Nanobody substitutions against a 3-dehydroquinate dehydratase

The target, 3-dehydroquinate dehydratase from Spirochaetota: MKKIHIVNGPNISHLHLREPEYYKNISLVDIENALNEFIIAKHFTNIDLAFFQSNSEGDIIKYLLDNLSNLDALIINPAAYSHYSLAISDTLAILKNQNKVIAEVHISNIFGREEDRKVSITAKYADIIIIGAGVEGYKLALEYISER

The starting nanobody, numbered sequentially: QVQLQESGGGLVQAGGSLRLSCAASGNGAIFLLMGWYRQAPGKERELVASILIDGSTNYADSVKGRFTISRDNAKNTVYLQMNSLKPEDTAVYYCAARVYRRLSSGNIRGAYRFYWGQGTQVTVSS

Computed backbone of the complex, before any changes:
């Protein structure tokens, strides 16, 4: 049984209110449906998914630490926290020290955006980084994890 | 909290028929996929048939044309009609479900998991 957690940071629950040129009216439900449809289509009966979204840096940290023994892999879109959160990055270091697989996902191409978005502090501990693929980025991360 | 209760297994002669039922329950659970797997002694568990909440079906090649899966979404019950049974169909048949639960209370949480029944024996004598 492989336990995969999908964690989304600030404002990912309200992408329909964000810049449409970057997010194309994507919702959390679209992400969840795409991942579960992929699992069903692949007949992966050994994969459990858990979804968590928070705008709070502290709640993301608490969630990851509380689930440390019940998490084999993490797909994380830290959103804005990607660019400056040493606190989340330090938590990802703990996961890496526990041999967890970490995939970082960004819906938009962050290199085509503001200068402050072109750096990912959290990427240091990611095994794979997927940028600019929209919802498909989550599916690619899941596919990568399912083969490990 | 999620429970899958199989019924309808038993002993049948080759060429005969059986109908398996699996009733699913669970507060706040949505049963996205329901289906049947089987395991013969010394073999790995294999998919027999599955059905999505929208009615879309999938069958193992070994049972196509002989087995029919259906579901009653109001009762969260899945059925497997097994016709033209063969000795190689002898196995323990397990009900399985892919289950969604969502909780929204400030932070958003959801879970998608597989659940399994206890199994029901099907024995096809020659």
């Amino acid at each position: 049984m492989k336990k995969i957690h999908i964690v989304n940071g600030p404002n990912i629950s309200h992408l329909h209110l964000r810049e449409p040129e970057y997010y194309k009216n994507i919702s959390l439900v679209d992400i969840e449906n795409a991942l579960n449809e992929f699992i069903i289509a692949k007949h992966f009966t050994n994969i459990d998914l858990a979804f968590f979204q928070s705008n709070s840096e502290g709640d993301i940290i608490k969630y990851l630490l509380d689930n440390l023994s019940n998490l084999d892999a993490l797909i994380i879109n830290p959103a804005a926290y990607s660019h400056y959160s040493l606190a989340i990055s330090d938590t990802l270091a703990i996961l890496k020290n526990q041999n967890k697989v970490i995939a970082e996902v960004h819906i938009s191409n962050i290199f085509g955006r503001e200068e402050d978005r072109k750096v990912s502090i959290t990427a240091k501990y990611a095994d794979i980084i997927i940028i600019g693929a929209g919802v498909e980025g989550y599916k690619l991360a899941l596919e990568y994890i399912s083969e490990r | 909290q999620v429970q899958l209760q199989e019924s309808g297994g038993g002993l049948v002669q080759a060429g005969g028929s059986l109908r398996l039922s699996c009733a699913a329950s669970g507060n706040g659970a949505i049963f996205l996929l329901m289906g049947w797997y089987r395991q013969a002694p010394g073999k790995e568990r294999e998919l027999v048939a599955s059905i999505l909440i929208d009615g879309s079906t999938n069958y193992a090649d070994s049972v196509k044309g002989r087995f029919t899966i259906s579901r009653d979404n109001a009762k969260n019950t899945v059925y497997l009609q097994m016709n033209s049974l063969k000795p190689e169909d002898t196995a323990v048949y397990y009900c399985a479900a892919r289950v969604y639960r969502r909780l929204s209370s400030g932070n958003i949480r959801g879970a998608y998991r597989f659940y399994w029944g206890q199994g029901t024996q099907v024995t096809v004598s020659s």

Nothing was measured in the lab, so every structure and effect described here is a computed prediction.

Round 1. The binder's Phe114 to Leu replaced a CDR3 ring that rested against target Thr45. Predicted binding declined from that of the starting design. The variant could not be placed confidently, but leucine may cover the threonine less well than a flat ring.

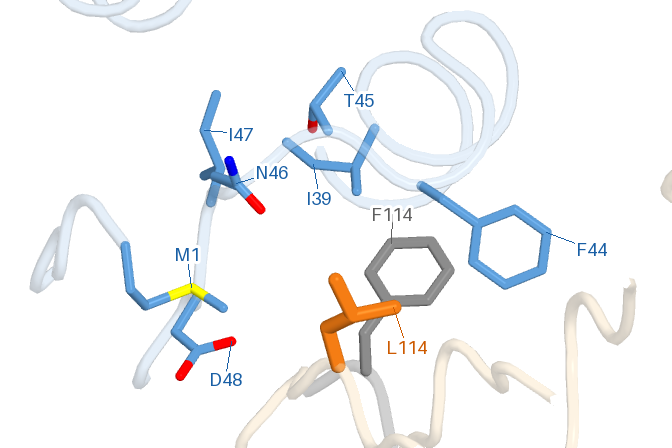
Phe114 to Leu near target Phe44, Thr45 and Asp48, with the old side chain gray, the new one orange and target residues blue. These views use one predicted model apiece and draw its polar contacts as dashes; only those that persist from model to model count as bonds in the text.

Round 2. Arg109 to Asp changed a CDR3 residue lying against target Phe52. The variant was predicted to perform far worse than the starting design. No reliable pose emerged; a short carboxylate is probably a poor partner for an aromatic surface.

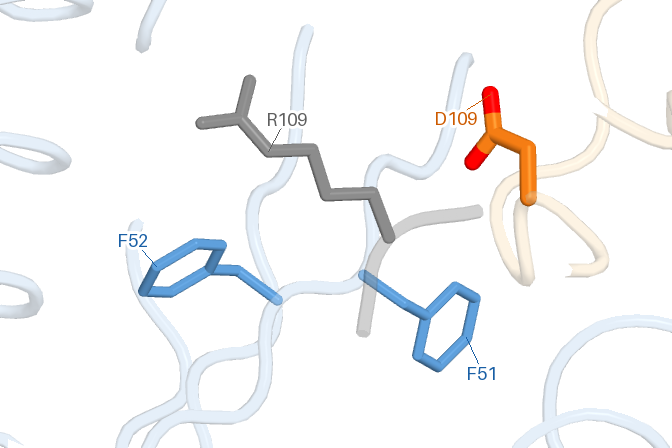
Arg109 to Asp, overlaid on the earlier pose beside target Phe51 and Phe52.

Round 3. Arg98 to Lys, Ala111 to Ser and Arg113 to Lys came together in CDR3. On the target, Arg98 had touched Ile39 and hydrogen-bonded to Asn36 and the Ile47 backbone, Ala111 had grazed Leu49 and Ala50, and Arg113 had met Asp48. The modelled result was an inferior binder with an uncertain pose. Lysine keeps arginine's charge but not its broad hydrogen-bonding head, which may have mattered, though no substitution was isolated.

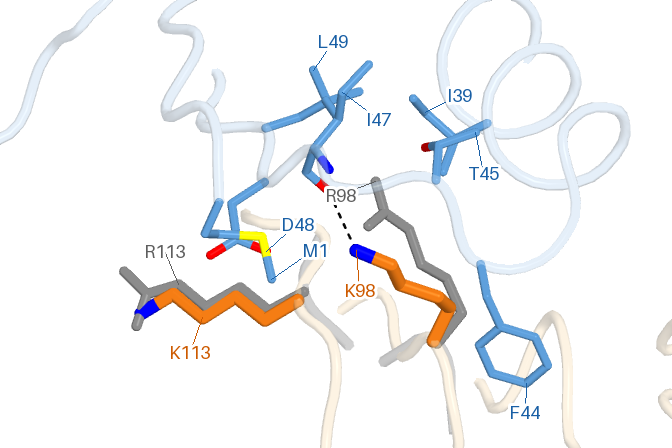
Arg98 to Lys and Arg113 to Lys near target Ile39, Ile47 and Asp48.

Round 4. Arg98 to Lys returned with Arg102 to Leu and Tyr112 to Arg. Arg102 had formed a salt bridge with target Glu32, while Tyr112 had covered target Glu32, Asn36, Leu49 and Phe51 and paired its backbone with Leu49. The predicted effect was a large reduction in binding. With several contacts disturbed and no dependable pose, the cause was unresolved.

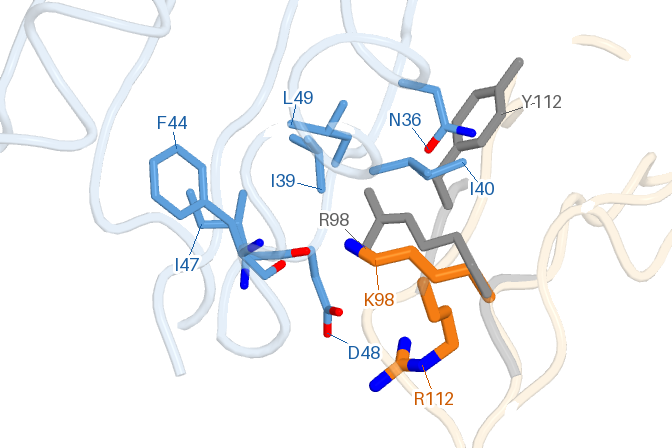
Tyr112 to Arg and Arg98 to Lys, overlaid on the earlier pose near target Asn36, Ile39 and Leu49.

Round 5. Arg98 to Phe, Arg102 to Tyr and Ala111 to His altered the residues facing target Asn36 and Ile39, Glu32, and Ala50, respectively. Modelling suggested that the binder retained its affinity. Phe98 lay against target Asn36, Ile39 and Ile40, Tyr102 found no lasting partner, and His111 hydrogen-bonded to target Asp48. The new contacts may have offset the lost polar ones. The starting design was kept.

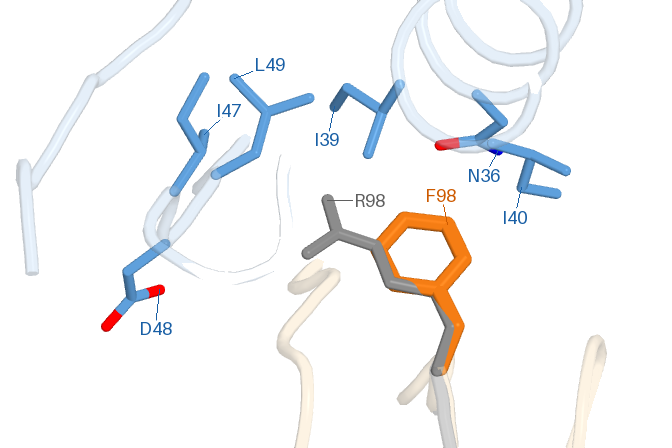
Arg98 to Phe near target Asn36, Ile39 and Ile40.

Round 6. Tyr112 to Arg, now alone, replaced the ring over target Leu49 and Phe51. It brought a steep decline in predicted binding and left the pose undetermined. A long, charged side chain probably suited this partly hydrophobic spot poorly, and could by itself have accounted for round 4.

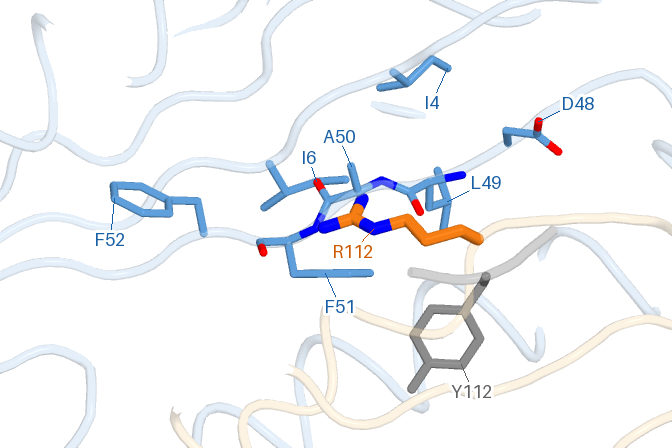
Tyr112 to Arg, overlaid on the earlier pose near target Leu49, Ala50 and Phe51.

Round 7. Tyr112 to Val put a small, branched side chain in place of the same ring. The variant was predicted to perform on par with the starting design, which stayed. Val112 lost the ring's contacts but kept the backbone bond to target Leu49, and binder Arg109 gained a salt bridge to target Glu32. The ring thus seemed dispensable, perhaps because valine also favors an extended strand.

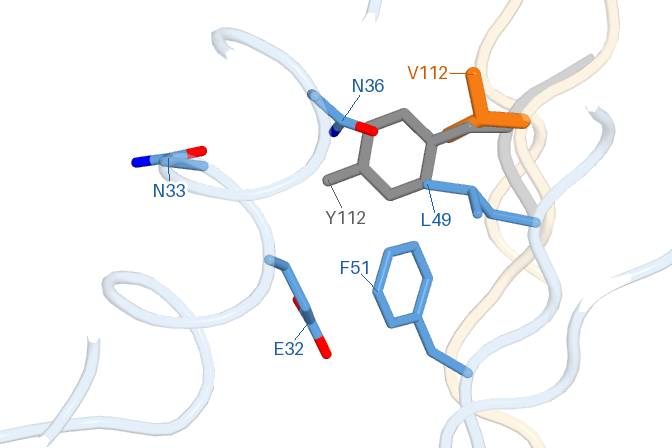
Tyr112 to Val near target Glu32, Asn36, Leu49 and Phe51.

Round 8. Arg98 to Lys and Tyr112 to Gln were combined with Gly110 to Ile, at a residue whose backbone paired with target Phe51. The modelled binder proved far inferior and had no trustworthy pose. Isoleucine might have crowded the paired strands, but either companion could have been responsible.

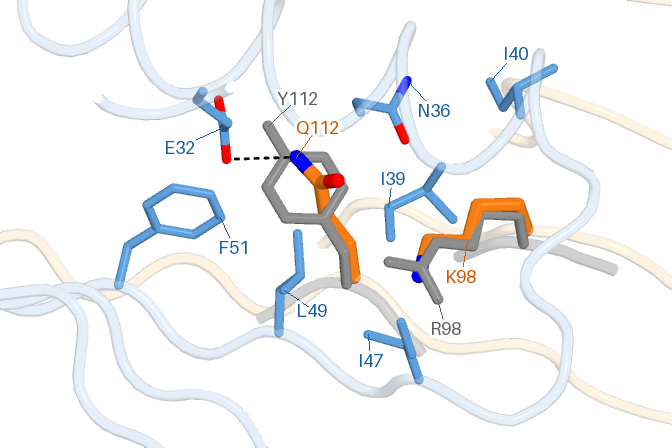
Tyr112 to Gln and Arg98 to Lys near target Asn36, Ile39 and Leu49.

Round 9. Leu33 to Pro changed a CDR1 residue touching target Ile40. The computed effect on binding was a reduction, with the placement unclear. Proline lacks a backbone NH and may have distorted the chain as well as shortening the side chain.

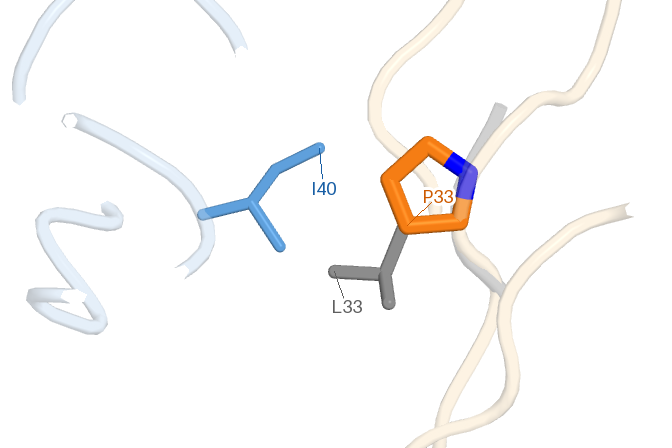
Leu33 to Pro, overlaid on the earlier pose beside target Ile40.

Round 10. Asn58 to Asp added a negative charge in CDR2, where the asparagine had only brushed target His43. Modelling suggested a large gain in affinity, and this became the best design so far. Asp58 still only brushed the histidine, so the contacts did not explain the gain, although a carboxylate could attract a partly protonated imidazole.

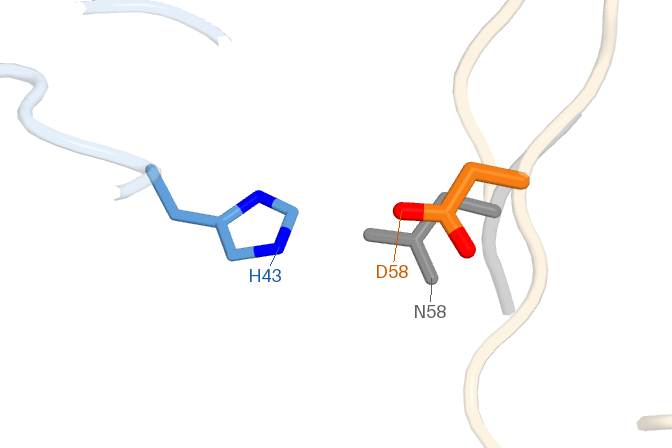
Asn58 to Asp beside target His43.

Round 11. Ile108 to Asn replaced a CDR3 residue that touched target Leu28 and paired its backbone with target Gln53. Predicted binding fell below that of the best design so far. Asn108 made only glancing contacts, and binder Asn107 lost its hydrogen bond to target Asp59, suggesting that this stretch of the loop had loosened.

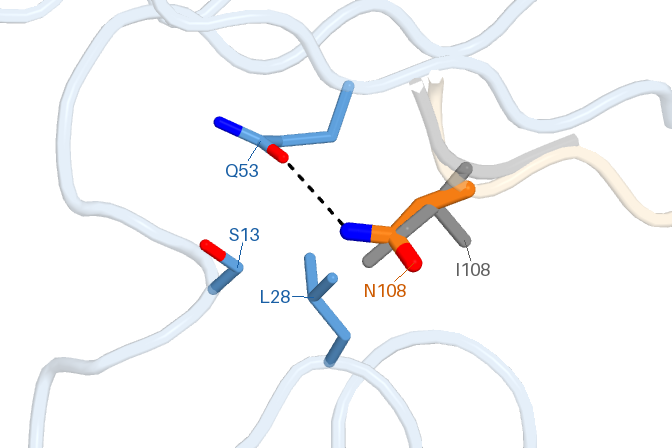
Ile108 to Asn near target Ser13, Leu28 and Gln53.

Round 12. Arg109 to Tyr, Gly110 to Ser and Tyr112 to Thr came together. Arg109 now touched target Phe52 and Tyr63, and the other two made the backbone bonds to target Phe51 and Leu49. The variant was predicted to outperform the best design so far, and all three were carried forward. Both backbone bonds survived, Tyr109 lay against target Tyr63, and Ser110 and Thr112 hydrogen-bonded to target Glu32 and Asn36, respectively. Binder Asp58 also gained a hydrogen bond to target His43. Small hydroxyl side chains plausibly reached the helix without disturbing the strand pairing, but the credit belonged to the set.

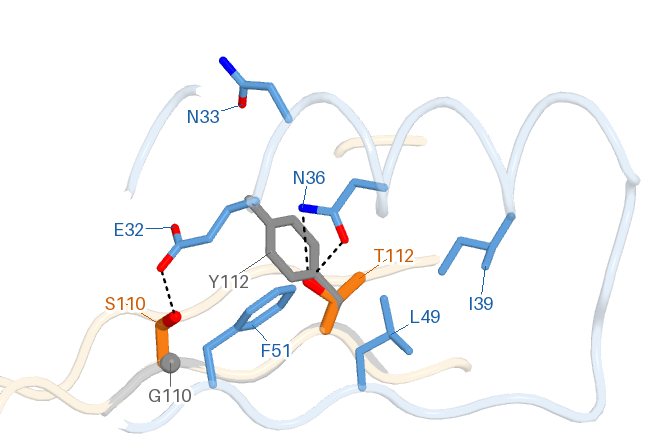
Tyr112 to Thr and Gly110 to Ser near target Glu32, Asn36, Leu49 and Phe51.

Round 13. Leu52 to Phe in CDR2 joined Asn107 to Ser and Ser110 to Asp. On the target, Leu52 had touched Ile40, Asn107 had hydrogen-bonded to Ser54 and Asp59, and Ser110 to Glu32. The prediction was a much poorer binder that could not be positioned with confidence. Repulsion between Asp110 and target Glu32 was one plausible cause, untested alone.

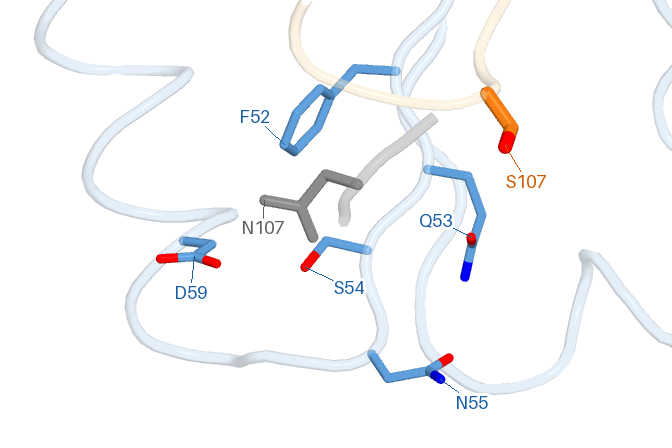
Asn107 to Ser, overlaid on the earlier pose near target Phe52, Ser54 and Asp59.

Round 14. Arg102 to Glu reversed the charge of a residue that by now only skimmed target Val29 and Glu32. The predicted effect was neutral, and the substitution was not kept. Glu102 made no persistent contact, so the position had apparently become peripheral.

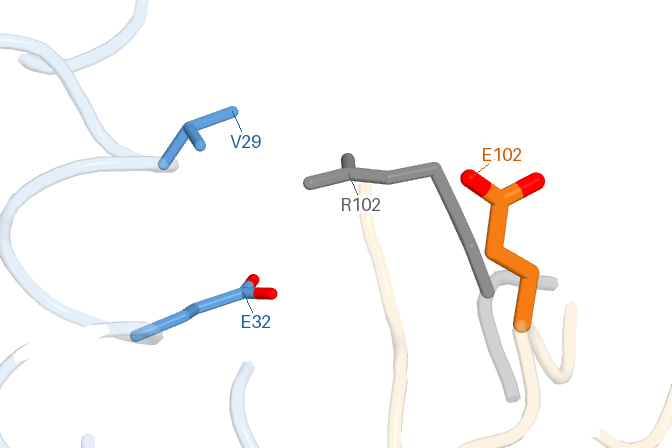
Arg102 to Glu near target Val29 and Glu32.

Round 15. Leu33 to Phe, Tyr100 to Gly and Thr112 to Lys were combined. Leu33 had lightly touched target Ile40, while Tyr100 in CDR3 and Thr112 had hydrogen-bonded to target Glu32 and Asn36, respectively. Modelling suggested a severe loss of affinity, with no convincing pose. Lysine at 112 echoed the arginine of round 6, though losing Tyr100 may also have hurt.

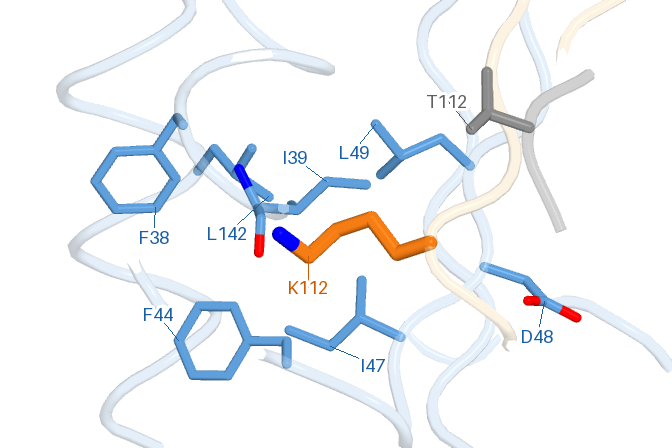
Thr112 to Lys, overlaid on the earlier pose near target Ile39, Ile47 and Leu49.

Round 16. Ile108 to Asn was tried in the design from round 12, where the isoleucine still met target Leu28 and Gln53. Predicted binding improved, giving a new best design so far. Asn108 kept the Leu28 contact and backbone pairing and added a hydrogen bond to Gln53, while binder Tyr109 gained contact with target Phe52. Given the opposite result in round 11, the remodelled neighbors had probably positioned the amide better.

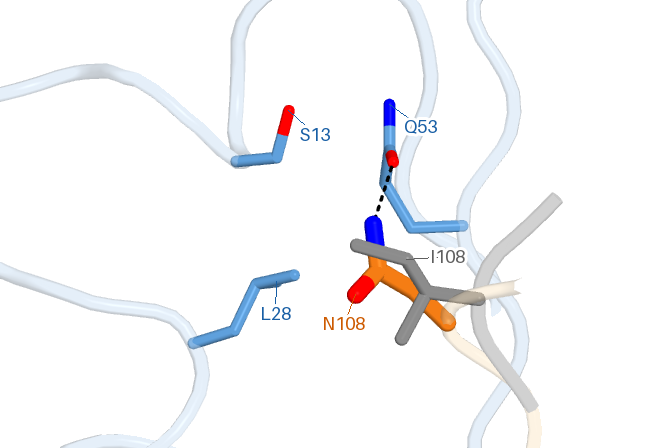
Ile108 to Asn near target Ser13, Leu28 and Gln53.

Round 17. Leu52 to Asn made a polar residue of one now at the fringe of target Ile40. The variant was predicted to match the best design so far and was not kept. Asn52 was equally marginal, suggesting that little depended on this contact.

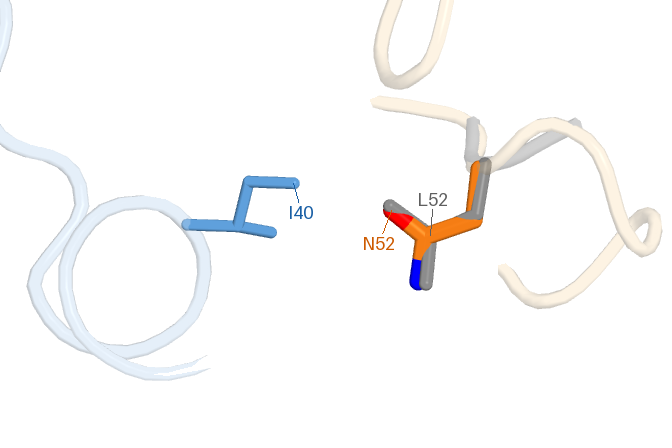
Leu52 to Asn beside target Ile40.

Round 18. Leu32 to Phe in CDR1 accompanied Tyr100 to Thr and Tyr109 to Phe. On the target, Leu32 had touched Asn36 and Ile40, Tyr100 had hydrogen-bonded to Glu32, and Tyr109 had met Phe52 and Tyr63. The modelled binder was far inferior. Phe32 kept its partners, but Thr100 lost the Glu32 bond and Phe109 retained only Tyr63. Binder Asp58 and Arg98 also lost hydrogen bonds to target His43 and the Phe44 backbone, so the whole interface may have shifted, with no single cause identifiable.

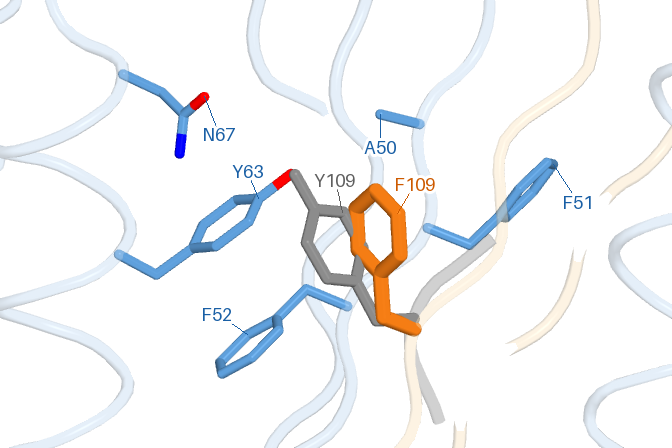
Tyr109 to Phe near target Phe52, Tyr63 and Asn67.

The best design overall came from round 16. It carried Asn58 to Asp, Ile108 to Asn, Arg109 to Tyr, Gly110 to Ser and Tyr112 to Thr, and was predicted to bind far better than the start, with a confidently modelled interface.

Its sequence: QVQLQESGGGLVQAGGSLRLSCAASGNGAIFLLMGWYRQAPGKERELVASILIDGSTDYADSVKGRFTISRDNAKNTVYLQMNSLKPEDTAVYYCAARVYRRLSSGNNYSATRFYWGQGTQVTVSS

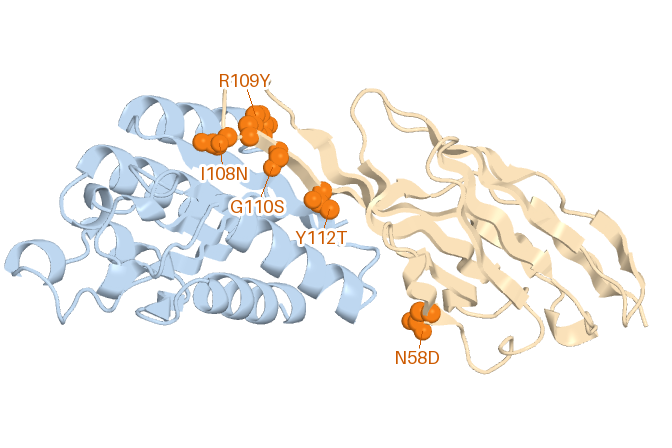
The final complex, with the target pale blue, the binder pale orange and side chains that differ from the start as orange spheres.

Overall, the predictions favored a CDR3 that paired backbones at binder positions 108, 110 and 112 with target Gln53, Phe51 and Leu49. Along that strand, they favored serine at 110 and threonine at 112 for target Glu32 and Asn36, and tyrosine at 109 for target Phe52 and Tyr63. These three were gained as a set, and asparagine at 108 helped only once they were present. Aspartate at 58, facing target His43, gave the largest gain from a single substitution. The favored design also kept binder Tyr100 on target Glu32, Leu32 and Arg98 against the helix around target Ile40, and aromatic Tyr37, Phe114 and Trp116 around target Thr45, while binder positions 52 and 102 seemed tolerant. The predictions argued against arginine at 112, aspartate at 109, proline at 33 and leucine at 114, and less certainly against lysine at 98 or 112, aspartate or isoleucine at 110 and removing Tyr100, which were seen only in combinations.